# Nanobody mutations against 2,4-dihydroxyhept-2-ene-1,7-dioic acid aldolase

The target is 2,4-dihydroxyhept-2-ene-1,7-dioic acid aldolase from Alphaproteobacteria.

Target sequence: METRLKSSATIPTTEAQRYMVQLCKHFGHKVPATFEGQEGRITFEMGEAAMRASPETLMIISQAADPEGLGRLEQVMASHLKRFAFREPDLAVDWRRGA

Starting nanobody, numbered sequentially along the chain: QVQLQESGGGLVEAGGSLRLSCLGSGLTGSLEVMGWFRQAPGKEREFVASIILDTGETNYADSVKGRFTISRDNAKNTVYLQMSSLKPEDTAVYYCAGADSNGKRVWGQGTQVTVSS

Backbone model:
């Protein structure tokens, strides 16, 4: 049984759908990325990010095989989200690591 | 490094117009987006408008949509905010801001806009 390390963030924002689509479109030029409705998924070499957009939150679940890969995925997702979230300068991405 | 300087603020009657300018200096080529925020006394700073420097794509807060227009002149490293149909509620310090590809931000020092009734 393969166990993946997980990290999640729930970001309060009314722009969740817009950011999710922007993230998927941006990365889809280089890696597999899909979105449909309120859900999105990006598959990187180091792991996978899954997203769910609601009217008031963006949830991101990052998964990787090891802590270094998970940390890189956290950084990539957070930095790009903050880039797209110009209008929300105080937006923070707080990751919670799971066991 | 990048420095931003706002100008064009002042006192104007309700219904009037003002044009703000934001001049960038230094390594302005590192910026991907510029825009405007405002802060009224006792309130948090809020987004007003932004423009993507390469494409000209704009974004506006709902409260200013249809009344304000953001534009750019890349040759002059300048972004403008044309404000029309001004209301007393638009009274605030207006800040220019820029962001690079990593979302790192730079802020101007602000310019006061006061709309009298």
């Amino acid at each position: 049984m393969e166990t993946r390390l997980k990290s999640s963030a729930t970001i309060p924002t009314t722009e969740a759908q817009r950011y999710m689509v922007q993230l998927c479109k941006h990365f889809g030029h280089k890696v597999p990325a899909t979105f449909e409705g309120q859900e999105g998924r990006i598959t990187f070499e180091m792991g996978e990010a899954a997203m769910r957009a609601s009217p008031e939150t963006l949830m991101i679940i990052s998964q990787a095989a090891d802590p270094e890969g998970l940390g890189r995925l956290e950084q990539v997702m957070a930095s790009h989200l903050k880039r797209f979230a110009f209008r929300e300068p105080d937006l923070a991405v707080d990751w919670r690591r799971g066991a | 490094q990048v420095q931003l300087q706002e100008s064009g603020g002042g006192l104007v009657e309700a219904g009037g117009s003002l044009r703000l300018s934001c001049l960038g200096s230094g390594l302005t080529g590192s910026l991907e987006v510029m825009g405007w925020f405002r802060q009224a006394p006792g309130k948090e700073r809020e987004f007003v408008a932004s423009i993507i420097l390469d494409t000209g794509e704009t974004n506006y807060a709902d409260s200013v949509k249809g009344r304000f227009t953001i534009s750019r002149d890349n040759a002059k490293n300048t972004v403008y905010l044309q404000m029309s149909s001004l209301k007393p509620e638009d009274t605030a310090v207006y800040y220019c801001a820029g962001a690079d590809s990593n979302g790192k931000r730079v802020w101007g020092q602000g310019t006061q806009v006061t709309v009298s009734s």

All structures and outcomes here are computed predictions, untested by experiment.

## Variant 1: S101→H

Binder S101, in CDR3, grazes target R83. Does binding rise after S101→H?

Prediction: No, it stays about flat, and the starting design is kept. Histidine only brushes target S79, apparently trading one marginal contact for another.

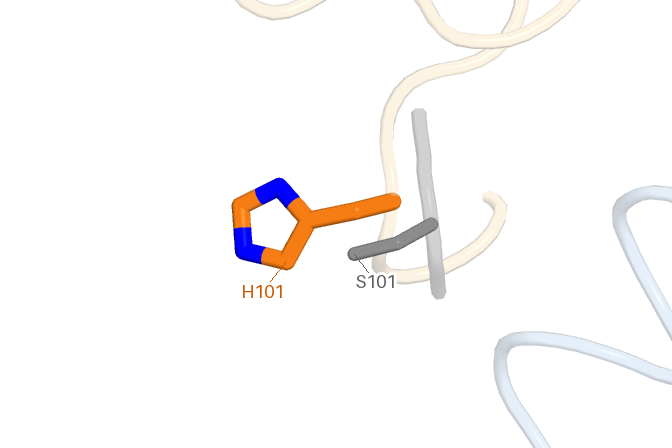
S101→H with the old binder overlaid on the new pose, old side chain gray and new orange; no target residue (blue in close-ups) is near enough to draw. These views use one predicted model apiece and draw its polar contacts as dashes; some don't hold up in repeat predictions, and the text doesn't count them.

## Variant 2: A97→I

Binder A97, at the base of CDR3, lightly touches target F86. How does binding shift, if at all, with A97→I?

Prediction: It shifts downward, so alanine stays. The model cannot place this variant confidently. A larger, branched side chain may crowd the space beside F86.

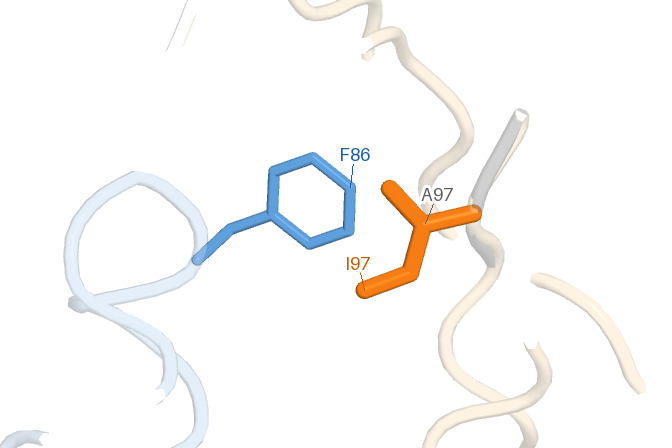
A97→I overlaid on the earlier pose, with target F86.

## Variant 3: G98→S and A99→V

In the binder's CDR3, G98 skims target F86 and A99 rests against it. Is this pair of mutations beneficial, detrimental or neutral?

Prediction: Strongly beneficial, and this becomes the best design so far. S98 still only skims F86, while V99 packs against both F86 and target R83. Binder R105 loses a hydrogen bond to the backbone of target A85. Valine's extra nonpolar surface plausibly helps, though neither mutation is tested alone.

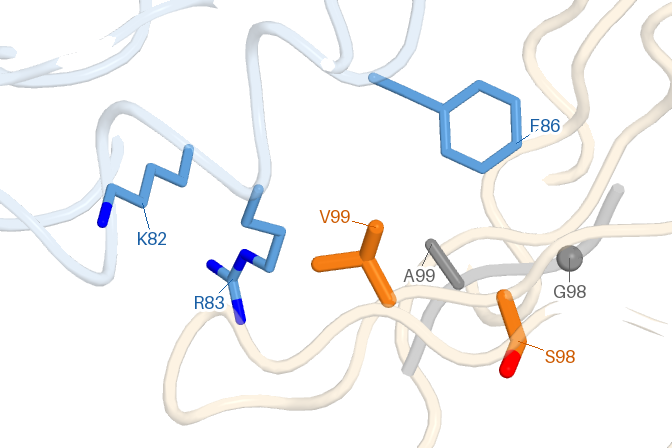
G98→S and A99→V, with target K82, R83 and F86.

## Variant 4: M34→Y

Binder M34, in CDR1, has only slight contact with target F86. How would M34→Y change engagement with the target?

Prediction: It weakens engagement, and methionine is retained. Tyrosine touches F86 just as lightly, so the contacts do not explain the loss. This position usually faces a nanobody's core, where a rigid ring may fit poorly.

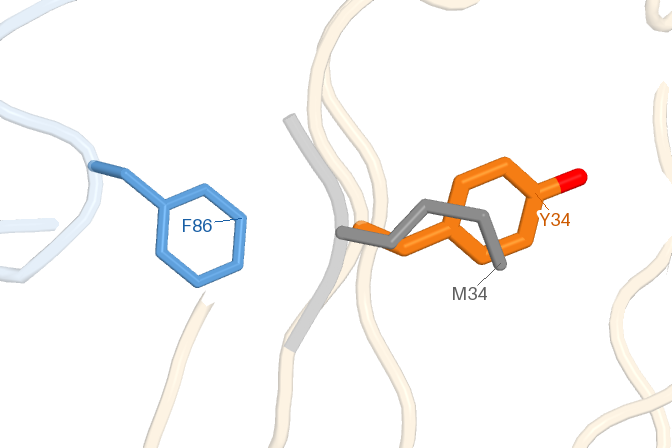
M34→Y, with target F86.

## Variant 5: E32→A

Binder E32, in CDR1, lies against target R83 and forms a salt bridge with it. Does E32→A leave binding intact?

Prediction: Yes, and it improves it, so A32 is carried forward. Alanine keeps the packing against R83 without the salt bridge. The charge pair may not have repaid the cost of stripping water from glutamate and holding it still.

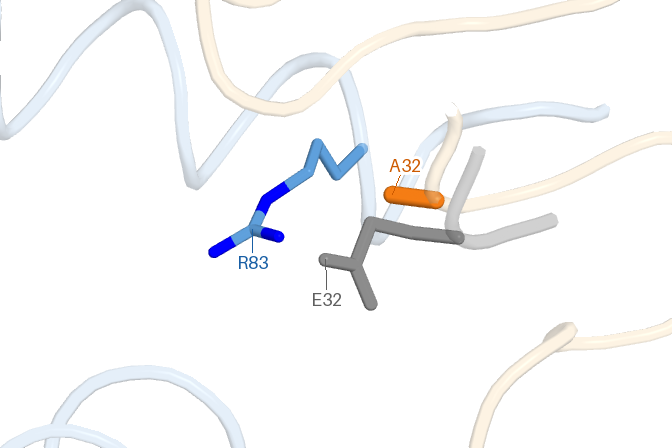
E32→A, with target R83.

## Variant 6: R105→L

Binder R105, in CDR3, packs against target F86 and P89 and hydrogen-bonds to the F86 backbone. Is R105→L an improvement or a regression over the best design so far?

Prediction: A large regression, so arginine stays. Leucine keeps both packing contacts, but its side chain cannot hydrogen-bond. Elsewhere, binder A32, F37 and W107 lose their packing with target R83, R87 and P89, respectively, while binder L31 gains target H80, R83 and F84. The hydrogen bond probably helps hold the binder in register.

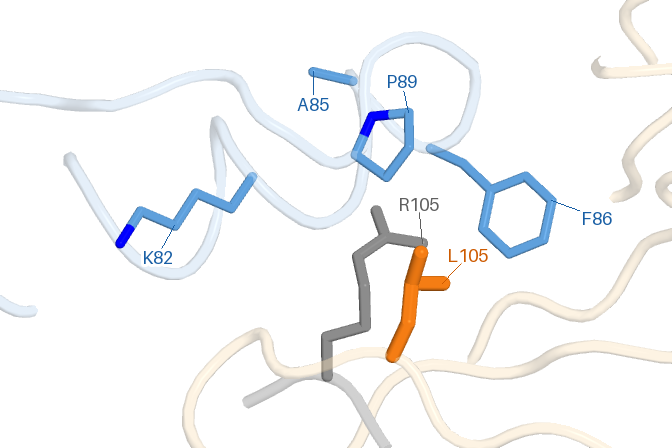
R105→L, with target K82, A85, F86 and P89.

## Variant 7: S101→Y

In the best design so far, binder S101 brushes target S79 and R83. Does binding rise after S101→Y?

Prediction: No, it stays roughly level, and the mutation is set aside. Tyrosine packs against R83, a natural partner for an aromatic ring, but binder V33 loses its packing there. The two effects may cancel.

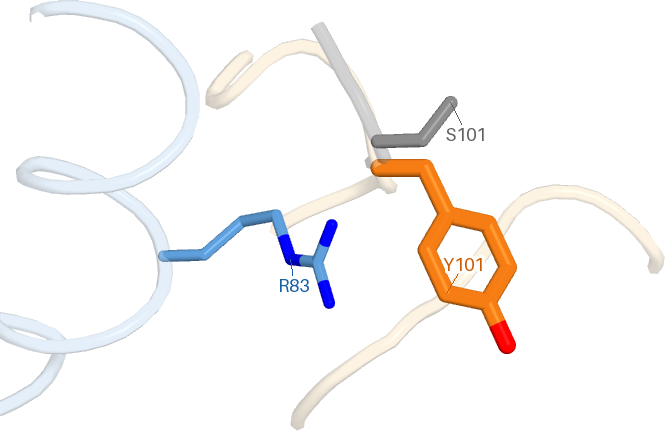
S101→Y, with target R83.

## Variant 8: D100→T, S101→Y, N102→G and K104→N

In the binder's CDR3, D100 grazes target R83, S101 grazes S79 and R83, and N102 grazes Q75 and S79. K104 has no stable target contact. How does binding shift with these four mutations?

Prediction: It shifts upward, and all four are adopted. The G102 backbone hydrogen-bonds to Q75, and Y101 packs against R83, which binder V33 again relinquishes. T100 remains marginal and N104 has no steady partner. Since tyrosine alone is neutral, the gain likely needs one or more of the other mutations, perhaps to reposition the loop.

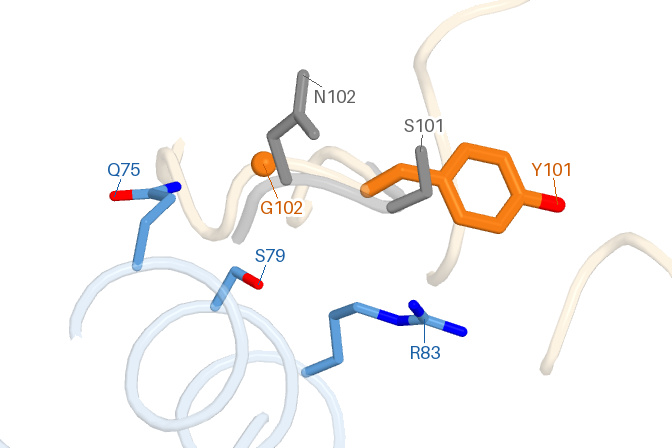
S101→Y and N102→G, with target Q75, S79 and R83.

## Variant 9: G103→E

Binder G103, in CDR3, makes slight contact with S79 and K82 on the target helix. Is G103→E beneficial, detrimental or neutral?

Prediction: Strongly detrimental, so glycine remains. Glutamate finds no stable partner, not even the positively charged K82. Binder G102 loses its hydrogen bond to target Q75, and binder L31 replaces A32 against target R83. The loop may need a backbone shape that glycine adopts most easily.

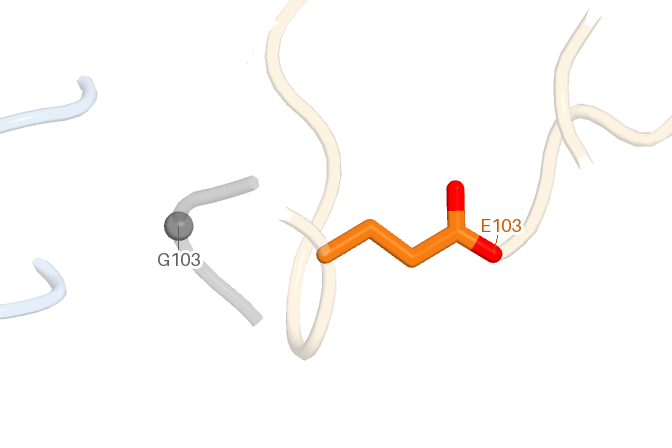
G103→E with the old binder overlaid on the new pose; no target residue is close enough to draw.

## Variant 10: G35→Y and Y101→H

Binder G35, in CDR1, lightly touches target F86, and binder Y101 packs against target R83. How would G35→Y with Y101→H change engagement?

Prediction: It weakens engagement greatly, and both are dropped. No reliable pose emerges. Histidine at 101 is tolerated in variant 1, so crowding by Y35 is the likelier cause, although the surrounding loop has since changed.

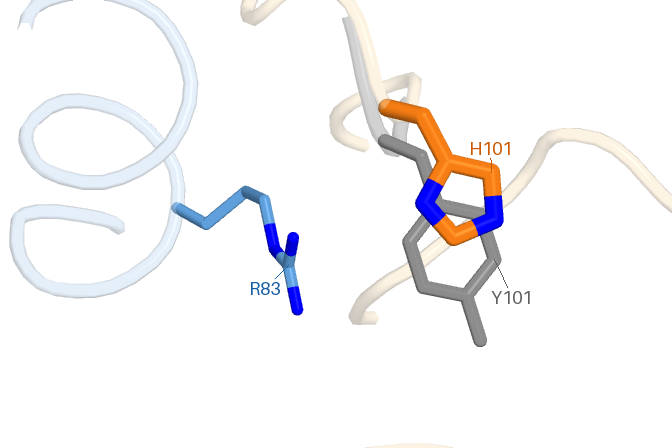
Y101→H overlaid on the earlier pose, with target R83.

## Variant 11: G35→A

Binder G35 just reaches target F86, and alanine adds a single methyl group. Does G35→A leave binding intact?

Prediction: No, it severely impairs binding, and glycine is kept. The complex cannot be modelled with confidence. Glycine's missing side chain may be what leaves room for the F86 ring, which would also account for variant 10.

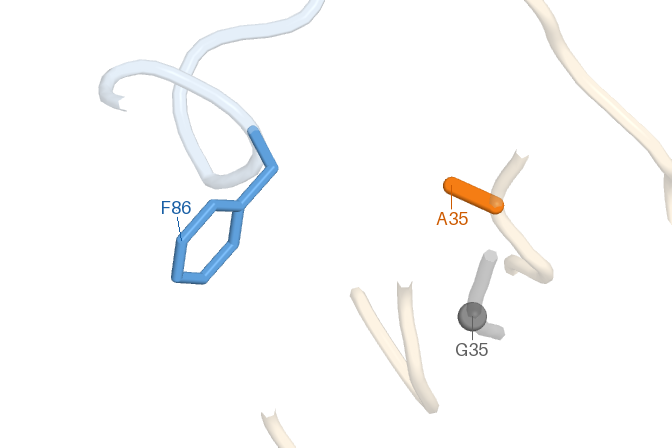
G35→A, with target F86.

## Variant 12: T100→L and G102→N

In the binder's CDR3, T100 skims target R83 and the G102 backbone hydrogen-bonds to target Q75. Is T100→L with G102→N an improvement or a regression?

Prediction: An improvement, giving a new best design so far. L100 still only skims R83, and the restored N102 keeps the backbone bond, which evidently does not require glycine. These nearly unchanged contacts neither explain the gain nor show which mutation supplies it.

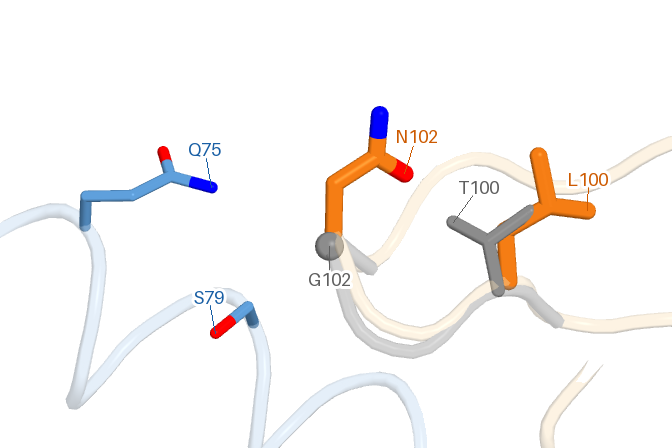
T100→L and G102→N, with target Q75 and S79.

## Variant 13: V33→P, G35→S, N59→I and A97→I

Binder V33 now packs against target R83 and F86, and binder A97 against F86. Binder G35 brushes F86, while N59, in CDR2, brushes target R87. Does binding rise after these four mutations?

Prediction: No, it falls sharply, and none is kept. The model finds no dependable pose. A97→I and a side chain at 35 each hurt separately, so crowding around F86 is plausible. The effects of P33 and I59 cannot be separated out.

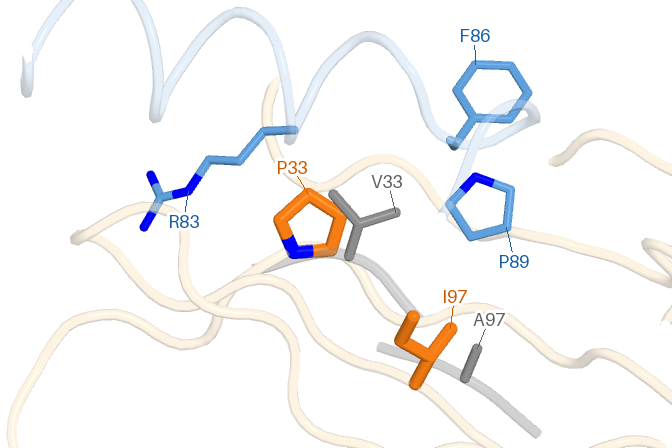
V33→P and A97→I, with target R83, F86 and P89.

## Variant 14: M34→F, S50→G, S98→A and G103→F

Binder S50, in CDR2, packs against target F86, which binder M34 and S98 only graze. Binder G103 lightly touches target S79 and K82. How does binding shift with these four mutations?

Prediction: It shifts far downward, and the variant is discarded. Its placement on the target is uncertain. A ring at 34 and the loss of G103 both echo earlier setbacks, but no single mutation can be blamed.

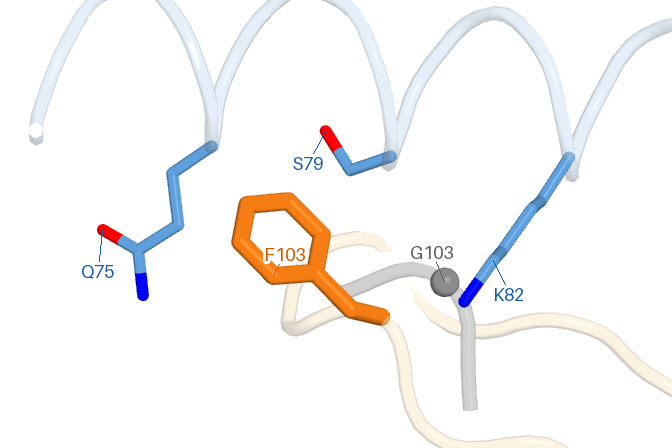
G103→F, with target Q75, S79 and K82.

## Variant 15: S50→R, V99→F, N102→I and R105→L

Binder S50, V99 and R105 all pack against target F86. V99 also meets target R83, while R105 meets target P89 and hydrogen-bonds to the F86 backbone. The binder's N102 backbone bonds to target Q75. Are these mutations together beneficial, detrimental or neutral?

Prediction: Strongly detrimental, so all are rejected. There is no trustworthy pose to inspect. R105→L is already costly alone, and bulky residues at 50 and 99 may also overfill the space around F86.

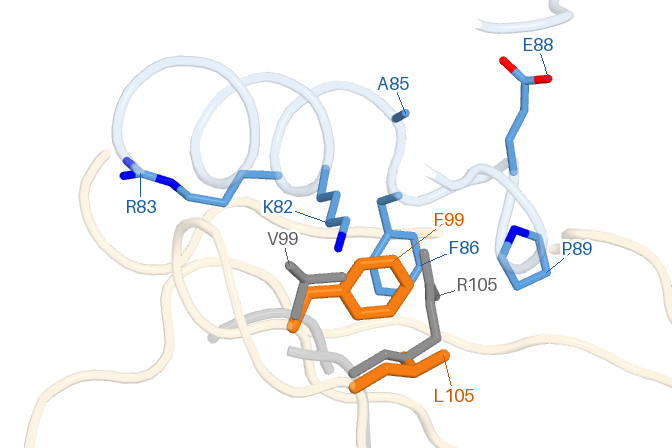
V99→F and R105→L overlaid on the earlier pose, with target K82, R83, A85, F86, E88 and P89.

## Variant 16: S50→D and N59→H

In the binder's CDR2, S50 rests against target F86 and N59 grazes target R87. How would S50→D with N59→H change engagement?

Prediction: It weakens engagement, and neither is adopted. D50 still packs against F86, but H59 has no steady target contact. Burying a negative charge beside a nonpolar ring may be costly, and losing the light R87 contact could contribute.

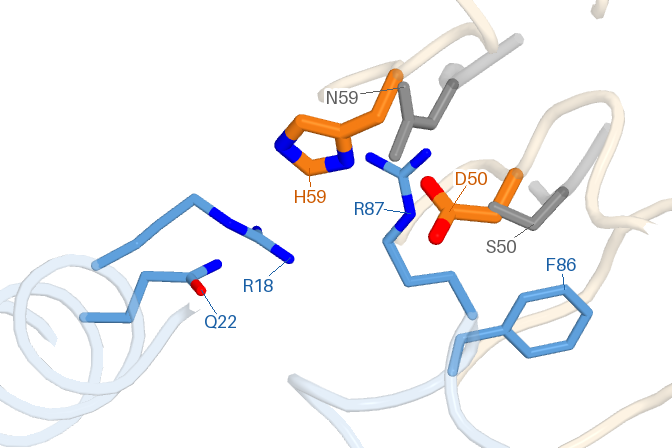
S50→D and N59→H, with target R18, Q22, F86 and R87.

## The resulting design

The best design overall is variant 12, which has a confidently modelled interface and is predicted to bind far better than the start. It carries E32→A, G98→S, A99→V, D100→L, S101→Y and K104→N.

Final sequence: QVQLQESGGGLVEAGGSLRLSCLGSGLTGSLAVMGWFRQAPGKEREFVASIILDTGETNYADSVKGRFTISRDNAKNTVYLQMSSLKPEDTAVYYCASVLYNGNRVWGQGTQVTVSS

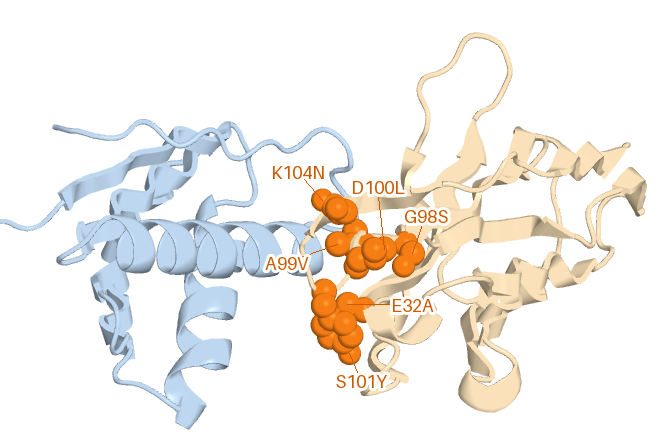
The final complex, with the target pale blue, the binder pale orange and side chains that differ from the start as orange spheres.

## What this target wants from a binder

The predictions favor a snug, largely nonpolar pocket for target F86, lined by binder V33, F37, F47, S50, A97, V99 and R105. They favor glycine at 35, alanine over isoleucine at 97, and probably a small, uncharged residue at 50. The framework aromatics, never varied here, cover the rest of the target loop: F37 and F47 meet R87, while F37 and W107 meet P89.

On the target helix, the predictions favor packing against R83 with binder A32, V33, V99 and Y101, with alanine preferred to a salt-bridging glutamate at 32. Two polar links complete the modelled interface: binder R105 to the target's F86 backbone, and the binder's backbone at 102 to target Q75.

The predictions argue against adding bulk at binder positions 35 and 97, placing an aromatic ring at 34, replacing G103, or trading R105 for a side chain that cannot hydrogen-bond.